# Pairing with a strand of a luciferase-like domain

Binding alongside a β-strand poses a chemical problem: backbone groups that give up water need new hydrogen-bond partners, while the side chains around them must fit a mixed polar and nonpolar surface. Here that surface belongs to a luciferase-like domain-containing protein from Pseudomonadota.

Target sequence: MKVGLFVTNQQYLSTDMVSALDDQIAMVHPIRDKGWDSLFSGQHYLNEGNNQQLQIVPLLARLIPEAGEMTVGMGILLLNLHNPVYTAETVATLDVLARGNFIFGVGLGYRDVEFDAFGVPKGQRAKRFVEYLDLVKRLWTEESVTHHSETCHLDNVHMNLRPVQRPFRRSGSRPTTTALSNGQPT

Starting binder, a 93-residue minibinder: DELKLFGFDFDGLYFEDDDVYYEFYEFNNKYFLIIIIVNSEDDDDGEVWIFAIEYDPDEKKALLLAMVHIELDENSDESDVQKIVDLLKEFYN

Predicted structure:
């Protein structure tokens, strides 16, 4: 039996967020000890209404040491909102923290407020997603990357830090019901 | 209705011919909903989805707390699923 857990980490505004973190860590331990297979969380910026949420990168970095042998992953990172060099370096770092057992789950996002705040035209989201996913993979694998577009300019660059997973096989876009290893609910 | 809770969307899930079970309960003046969706052609090779939801009937708002995906094998039975449901209740109650 394989068991995967996705926790939203979305909290009411009245929540003490330090206590919420302590509770999340306390939840990971019994799940790890019962031999559950995976743990995921998601990403949003500028949550609306009675809702706040810890950011995915520092949260997962904090949970990785608590997870034992469980696979930890993103379900999902908003890929097209972030510079591909930032994403490549950050995810490679998370994979080191996870000792090669991290899942790079990515998605397009859909909330206007996030695209507006990041200065990303919503009409370009699919184009940027494809471009940035390609660049991240190239930065992890190629000796030298040269790329010039409206949004990103790399001239003969080499990324020294690489993921422990080579190639990085634990990645994906928005999953279907059959793609739990990528960790995004639908 | 769709459960669109803070960036989660159920429109990508397809549960044709699935059995759906749910439990609604109150704890400490809060309301909770557990939804269990079983997709099994055979008890040995099925899958189960469990959704844990907190609900505020006065505001008519729901918060998806967690979801669990279970890939069943030949050694799995209904008591294994119930243990996971009980664990979720421990976490949020």
């Amino acid at each position: 039996m394989k068991v995967g857990l996705f926790v939203t980490n979305q909290q009411y505004l009245s929540t003490d967020m330090v206590s919420a973190l302590d509770d999340q860590i306390a939840m990971v331990h019994p799940i790890r000890d019962k031999g559950w297979d995976s743990l995921f969380s998601g990403q949003h910026y500028l949550n609306e209404g009675n809702n706040q949420q810890l950011q995915i990168v520092p949260l997962l970095a904090r949970l990785i040491p608590e997870a034992g042998e469980m696979t930890v992953g993103m379900g999902i990172l908003l890929l097209n909102l972030h510079n591909p060099v930032y994403t490549a370096e950050t995810v490679a770092t998370l994979d080191v923290l996870a000792r090669g057992n991290f899942i790079f789950g990515v998605g397009l996002g859909y909330r206007d407020v996030e695209f507006d705040a990041f200065g990303v035209p919503k009409g370009q989201r699919a184009k940027r997603f494809v471009e940035y996913l390609d660049l991240v993979k190239r930065l992890w694998t190629e000796e030298s990357v040269t790329h010039h577009s409206e949004t990103c300019h790399l001239d003969n660059v080499h990324m020294n830090l690489r993921p422990v997973q080579r190639p990085f096989r634990r990645s994906g876009s928005r999953p279907t019901t059959t793609a739990l290893s990528n960790g995004q609910p639908t | 209705d769709e459960l669109k809770l803070f960036g989660f969307d159920f429109d990508g899930l397809y549960f044709e011919d699935d059995d759906v079970y749910y439990e609604f309960y109150e704890f400490n003046n809060k309301y909770f909903l557990i939804i269990i969706i079983v997709n099994s052609e055979d008890d040995d090779d099925g899958e189960v989805w469990i959704f844990a939801i907190e609900y505020d009937p006065d505001e008519k708002k729901a918060l998806l707390l967690a979801m669990v995906h279970i890939e069943l094998d030949e050694n799995s039975d209904e008591s294994d699923v119930q243990k996971i449901v009980d664990l979720l209740k421990e976490f949020y109650n």

All structures and binding changes come from computer prediction, and none is measured. At the start, the binder's fourth strand pairs with target K2 through T8, and its helix lies against target M27, P30, I31, K34 and W36. Each mutant is built from, and compared with, the best design so far, called the incumbent.

## The helix tip and the early loops

Would E to D at position 47, with F to H at position 91, be a predicted gain or loss for binding? A loss. Binder E47, on the third strand, has no lasting target contact, whereas F91, near the helix tip, rests on target M27, P30 and I31. The mutant cannot be placed reliably. Polar histidine may suit that nonpolar patch poorly, though either edit could contribute.

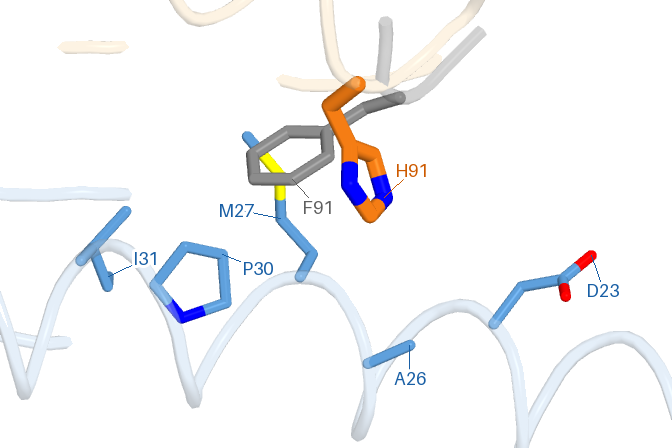
F to H at position 91 beside target M27, P30 and I31, with the old side chain gray, the new one orange and target residues blue. The close-ups each come from a single predicted structure, whose polar contacts are dashed; only those that persist from model to model count as bonds in the text.

Does G to A at position 7 damage the modelled interface? No, binding likely holds. This binder loop loses its backbone hydrogen bond to target Y110 and the pose moves, suggesting that the bond is dispensable. The incumbent keeps glycine.

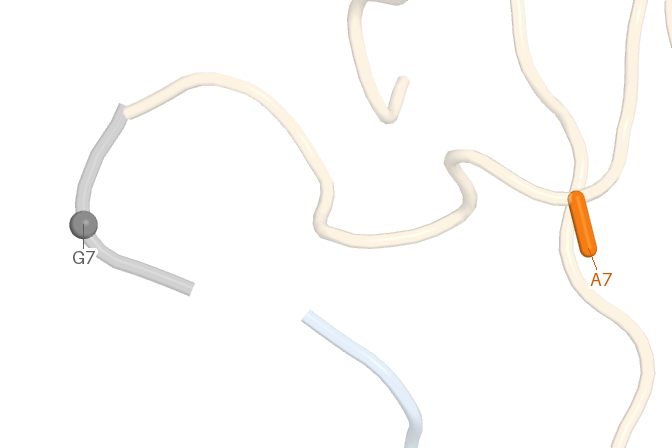
G to A at position 7, with the old binder overlaid on the new pose and no target residue near enough to draw.

How would F to L at position 6, with L to M at position 64, change engagement? It is predicted to weaken. The binder's loop residue F6 only grazes target Q10, while its strand residue L64 lies against target T8 and forms a backbone hydrogen bond to it. No dependable pose emerges. Both edits stay nonpolar, so shape may matter at one or both positions.

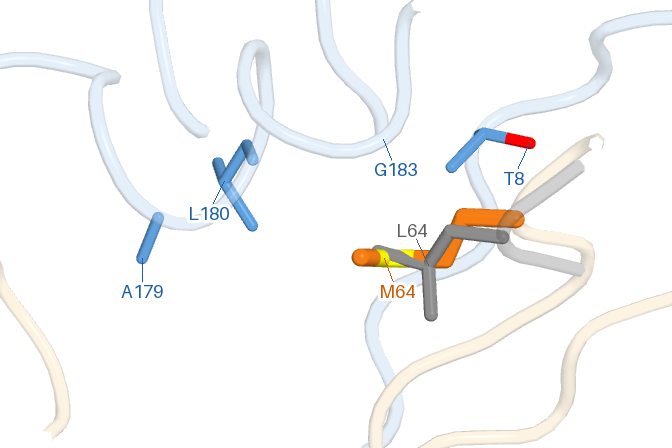
L to M at position 64, near target T8, A179 and L180.

Is the mutant with L to I at position 3 predicted to be the better binder? Yes, and it becomes the incumbent. The pose shifts, but neither side chain in this binder loop holds a steady target contact, so the contacts do not explain the gain.

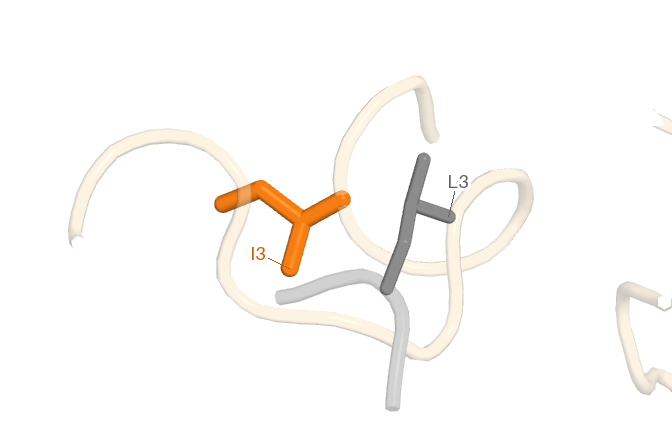
L to I at position 3, with the old binder overlaid on the new pose and no target residue within drawing range.

Will E to Q at position 59, with F to D at position 91, let the binder engage more strongly? No, far less strongly, by prediction. Binder E59, in a loop, only brushes target N50, while F91 covers target M27, P30 and I31. The mutant's placement is uncertain. The likelier culprit is aspartate, since burying a charge against nonpolar groups is costly, but its effect is not isolated.

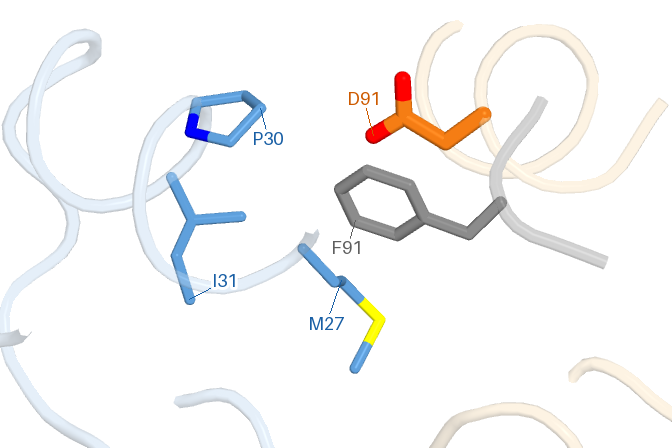
F to D at position 91, facing target M27, P30 and I31.

With L to E at position 13, is binding expected to be tighter or looser? Neither; it is about the same. This binder loop position has no stable target contact in either form, which may explain why a charge is tolerated. Binder F8 picks up packing on target F6 and G75 without evident benefit, and the edit is dropped.

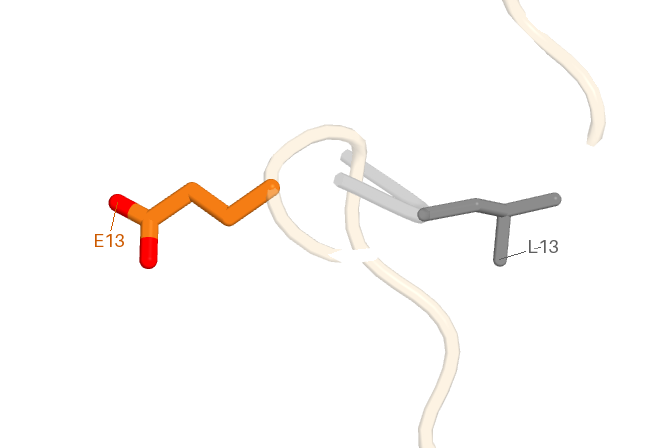
L to E at position 13, with the old binder overlaid on the new pose and no target residue close enough to show.

## The paired strand and its flanks

Would D to Y at position 73, with Y to H at position 92, be a computed gain or loss? A large loss. The binder's loop residue D73 hydrogen-bonds to the backbone of target M1, and its helix residue Y92 leans on target M27. The mutant has no trustworthy pose. Losing a compact hydrogen-bond acceptor, shrinking an aromatic surface, or both could be responsible.

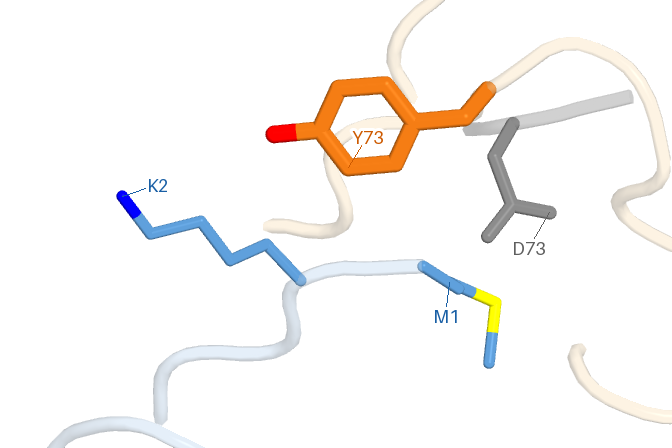
D to Y at position 73, beside target M1 and K2.

Does V to N at position 68 harm the interface? Yes, predicted binding suffers greatly. Binder V68 sits in the pairing strand against target W36, and with asparagine the model finds no convincing arrangement. Valine favors strands and offers the indole ring a nonpolar partner; asparagine probably gives up both advantages.

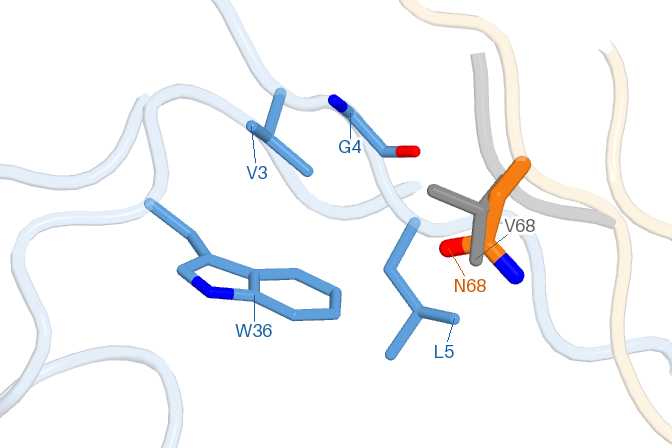
V to N at position 68, overlaid on the earlier pose, with target V3, G4, L5 and W36.

How would E to N at position 54, with F to L at position 91, change engagement? It strengthens in the prediction, and both edits are carried forward. On the binder's third strand, E54 merely packs against target Y12, whereas N54 hydrogen-bonds to it. Binder L91 keeps target M27 and P30 but lets go of I31. As the pose shifts, binder F8 reaches target F6, binder I84 reaches target M1, and binder E71 trades packing on target K2 for a hydrogen bond to T177. Neither edit can take sole credit, but position 91 evidently need not be aromatic.

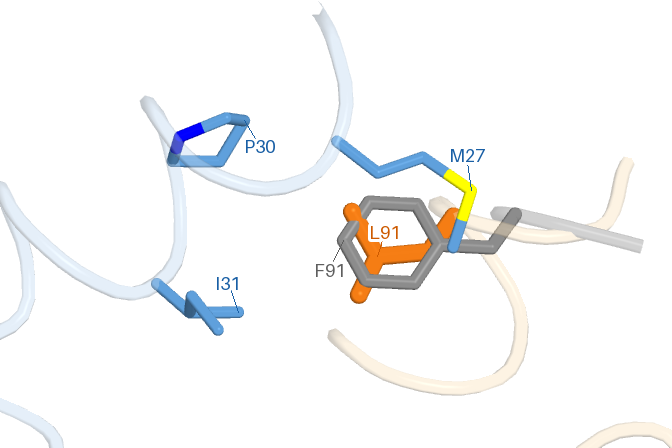
F to L at position 91, against target M27, P30 and I31.

Is the mutant with E to V at position 71 predicted to bind better? No, worse. At this end of the binder strand, valine keeps the backbone pairing with target K2 but cannot hydrogen-bond to target T177. Glutamate may suit these polar surroundings better, particularly with a lysine nearby.

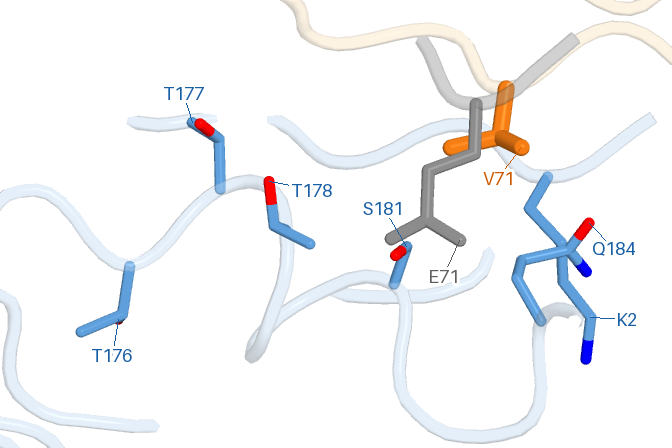
E to V at position 71, near target K2, T176 and T177.

Will Y to S at position 92 make the binder engage more strongly? No, it is modelled to engage far less strongly. Tyrosine at the binder's helix tip packs on target M27, while serine makes no lasting contact. The pose shifts: binder L91 leaves target P30, binder H69 leaves target T176, and binder E71 swaps its T177 bond for packing on target K2. The large ring probably helps seat the whole helix.

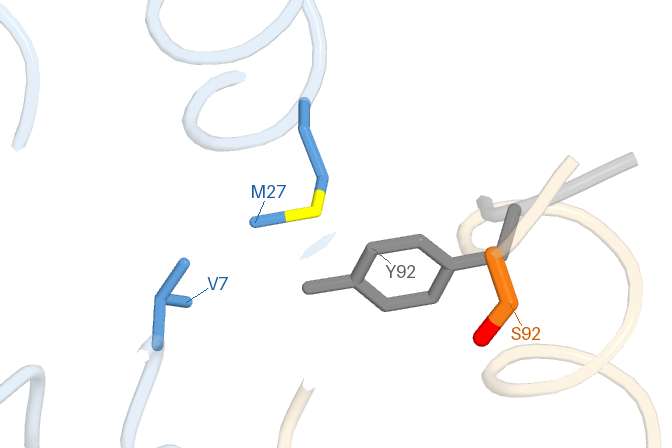
Y to S at position 92, with target V7 and M27.

Does the mutant with F to R at position 6 and L to Q at position 64 bind more tightly or more loosely? Much more loosely, the model predicts. Binder F6 by now packs on target F6 and T8; arginine holds neither, and binder F8 also loses target F6. Binder Q64 retains leucine's contacts with target T8. This points toward a disrupted aromatic cluster, although glutamine may share the blame.

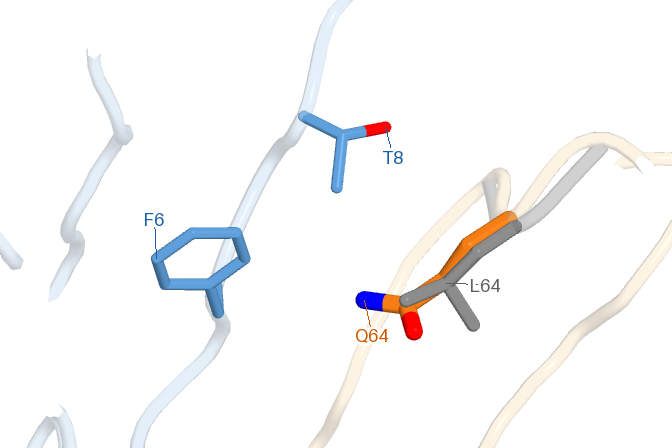
L to Q at position 64, beside target F6 and T8.

Would F to E at position 8, with A to W at position 66, be a predicted gain or loss? A large loss. The binder's F8 lies against target F6, S173, R174 and P175, whereas glutamate sits against H44 and Y110. In the binder strand, A66 lightly touches target L5 through T8, whereas tryptophan presses on L5, V7 and M27. The pose moves and binder L88 meets target W36, but binder Y92 loses target M27 and binder E71 loses target T177. Tryptophan may crowd out the tyrosine, and losing the F8 ring may also hurt.

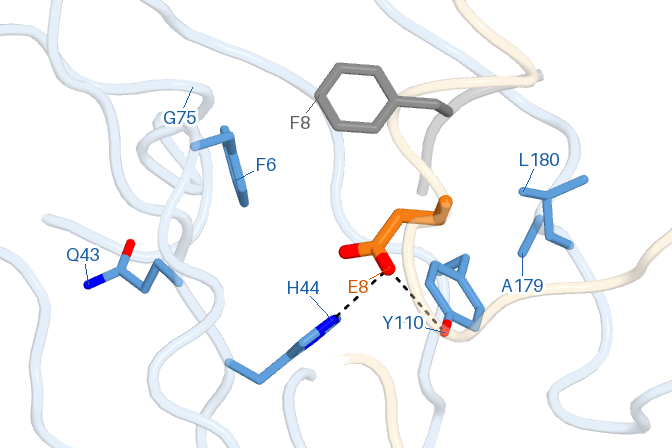
F to E at position 8, with target F6, H44 and Y110 among its neighbors.

Do K to Q at position 61 and I to T at position 84 damage the interface? No, they likely benefit predicted binding, and this mutant becomes the incumbent. Early in the binder's fourth strand, K61 hardly meets target Y12. Q61 forms a backbone hydrogen bond to Y12, and both packs on and hydrogen-bonds to target N50. In the binder helix, the smaller T84 keeps target W36 but gives up M1 and V3. The new polar contacts plausibly explain the gain, though the edits are not separated. Binder H69 loses target T176 and binder E71 loses its T177 bond, so that bond appears nonessential.

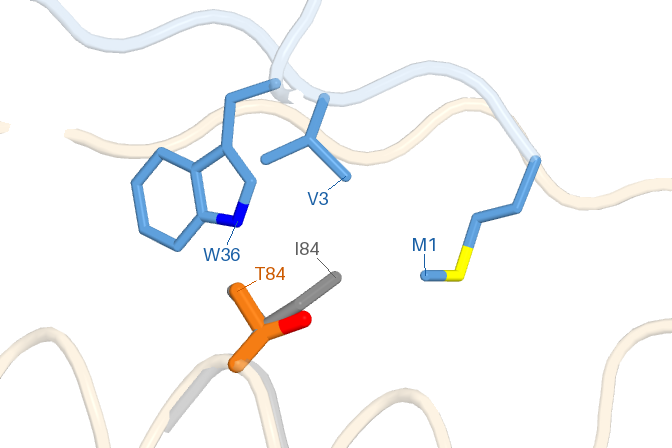
I to T at position 84, near target M1, V3 and W36.

How would A to L at position 66, with H to F at position 69, change engagement? It is predicted to weaken greatly. Both lie in the binder's pairing strand. L66 packs on target L5, where alanine makes only light contact, and F69 keeps histidine's backbone pairing with target G4 while adding P175 and T176. Binder Q61 moves its hydrogen bond onto the backbone of target N50, and binder D56 and Q61 gain contacts with target Y12. These contacts do not explain the loss; crowding at position 66 is one possibility.

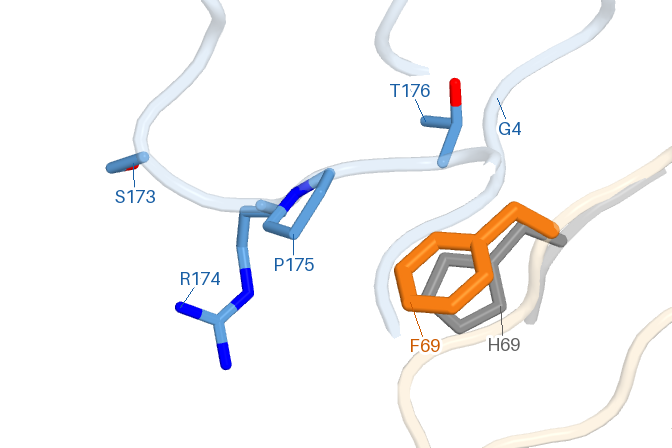
H to F at position 69, near target G4, P175 and T176.

## What the target asks of a binder

The best design carries L to I at position 3, E to N at position 54, K to Q at position 61, I to T at position 84 and F to L at position 91. It is predicted to bind far better than the start, with a confidently modelled interface.

Final sequence: DEIKLFGFDFDGLYFEDDDVYYEFYEFNNKYFLIIIIVNSEDDDDGEVWIFAINYDPDEKQALLLAMVHIELDENSDESDVQKTVDLLKELYN

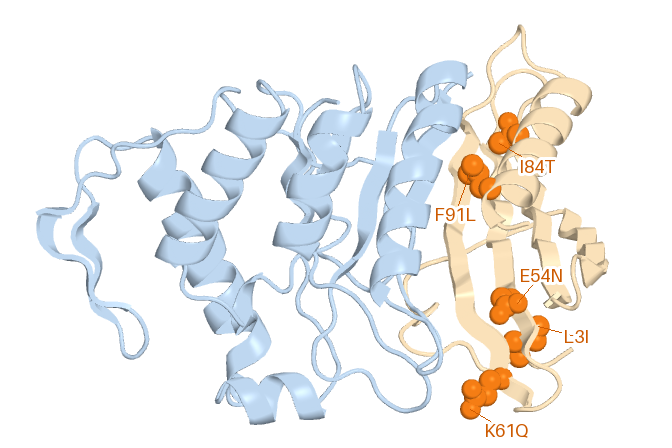
The final complex, with the target pale blue, the binder pale orange and side chains that differ from the start as orange spheres.

The predictions favor a strand whose backbone at binder positions 65, 67, 69 and 71 pairs with target T8, F6, G4 and K2. Single edits support nonpolar valine at binder position 68 against target W36, a large ring at 92 against target M27, and glutamate over valine at 71.

Paired edits suggest, less firmly, a nonpolar side chain at binder position 91 for target M27, P30 and I31, and neutral amides at 54 and 61 for target Y12 and N50. They also favor keeping binder F6, F8, L64 and D73, with a small residue at 66.

The predictions count against polar or charged replacements on the nonpolar patches, and against added bulk along the paired strand, where extra contacts can accompany a poorer design.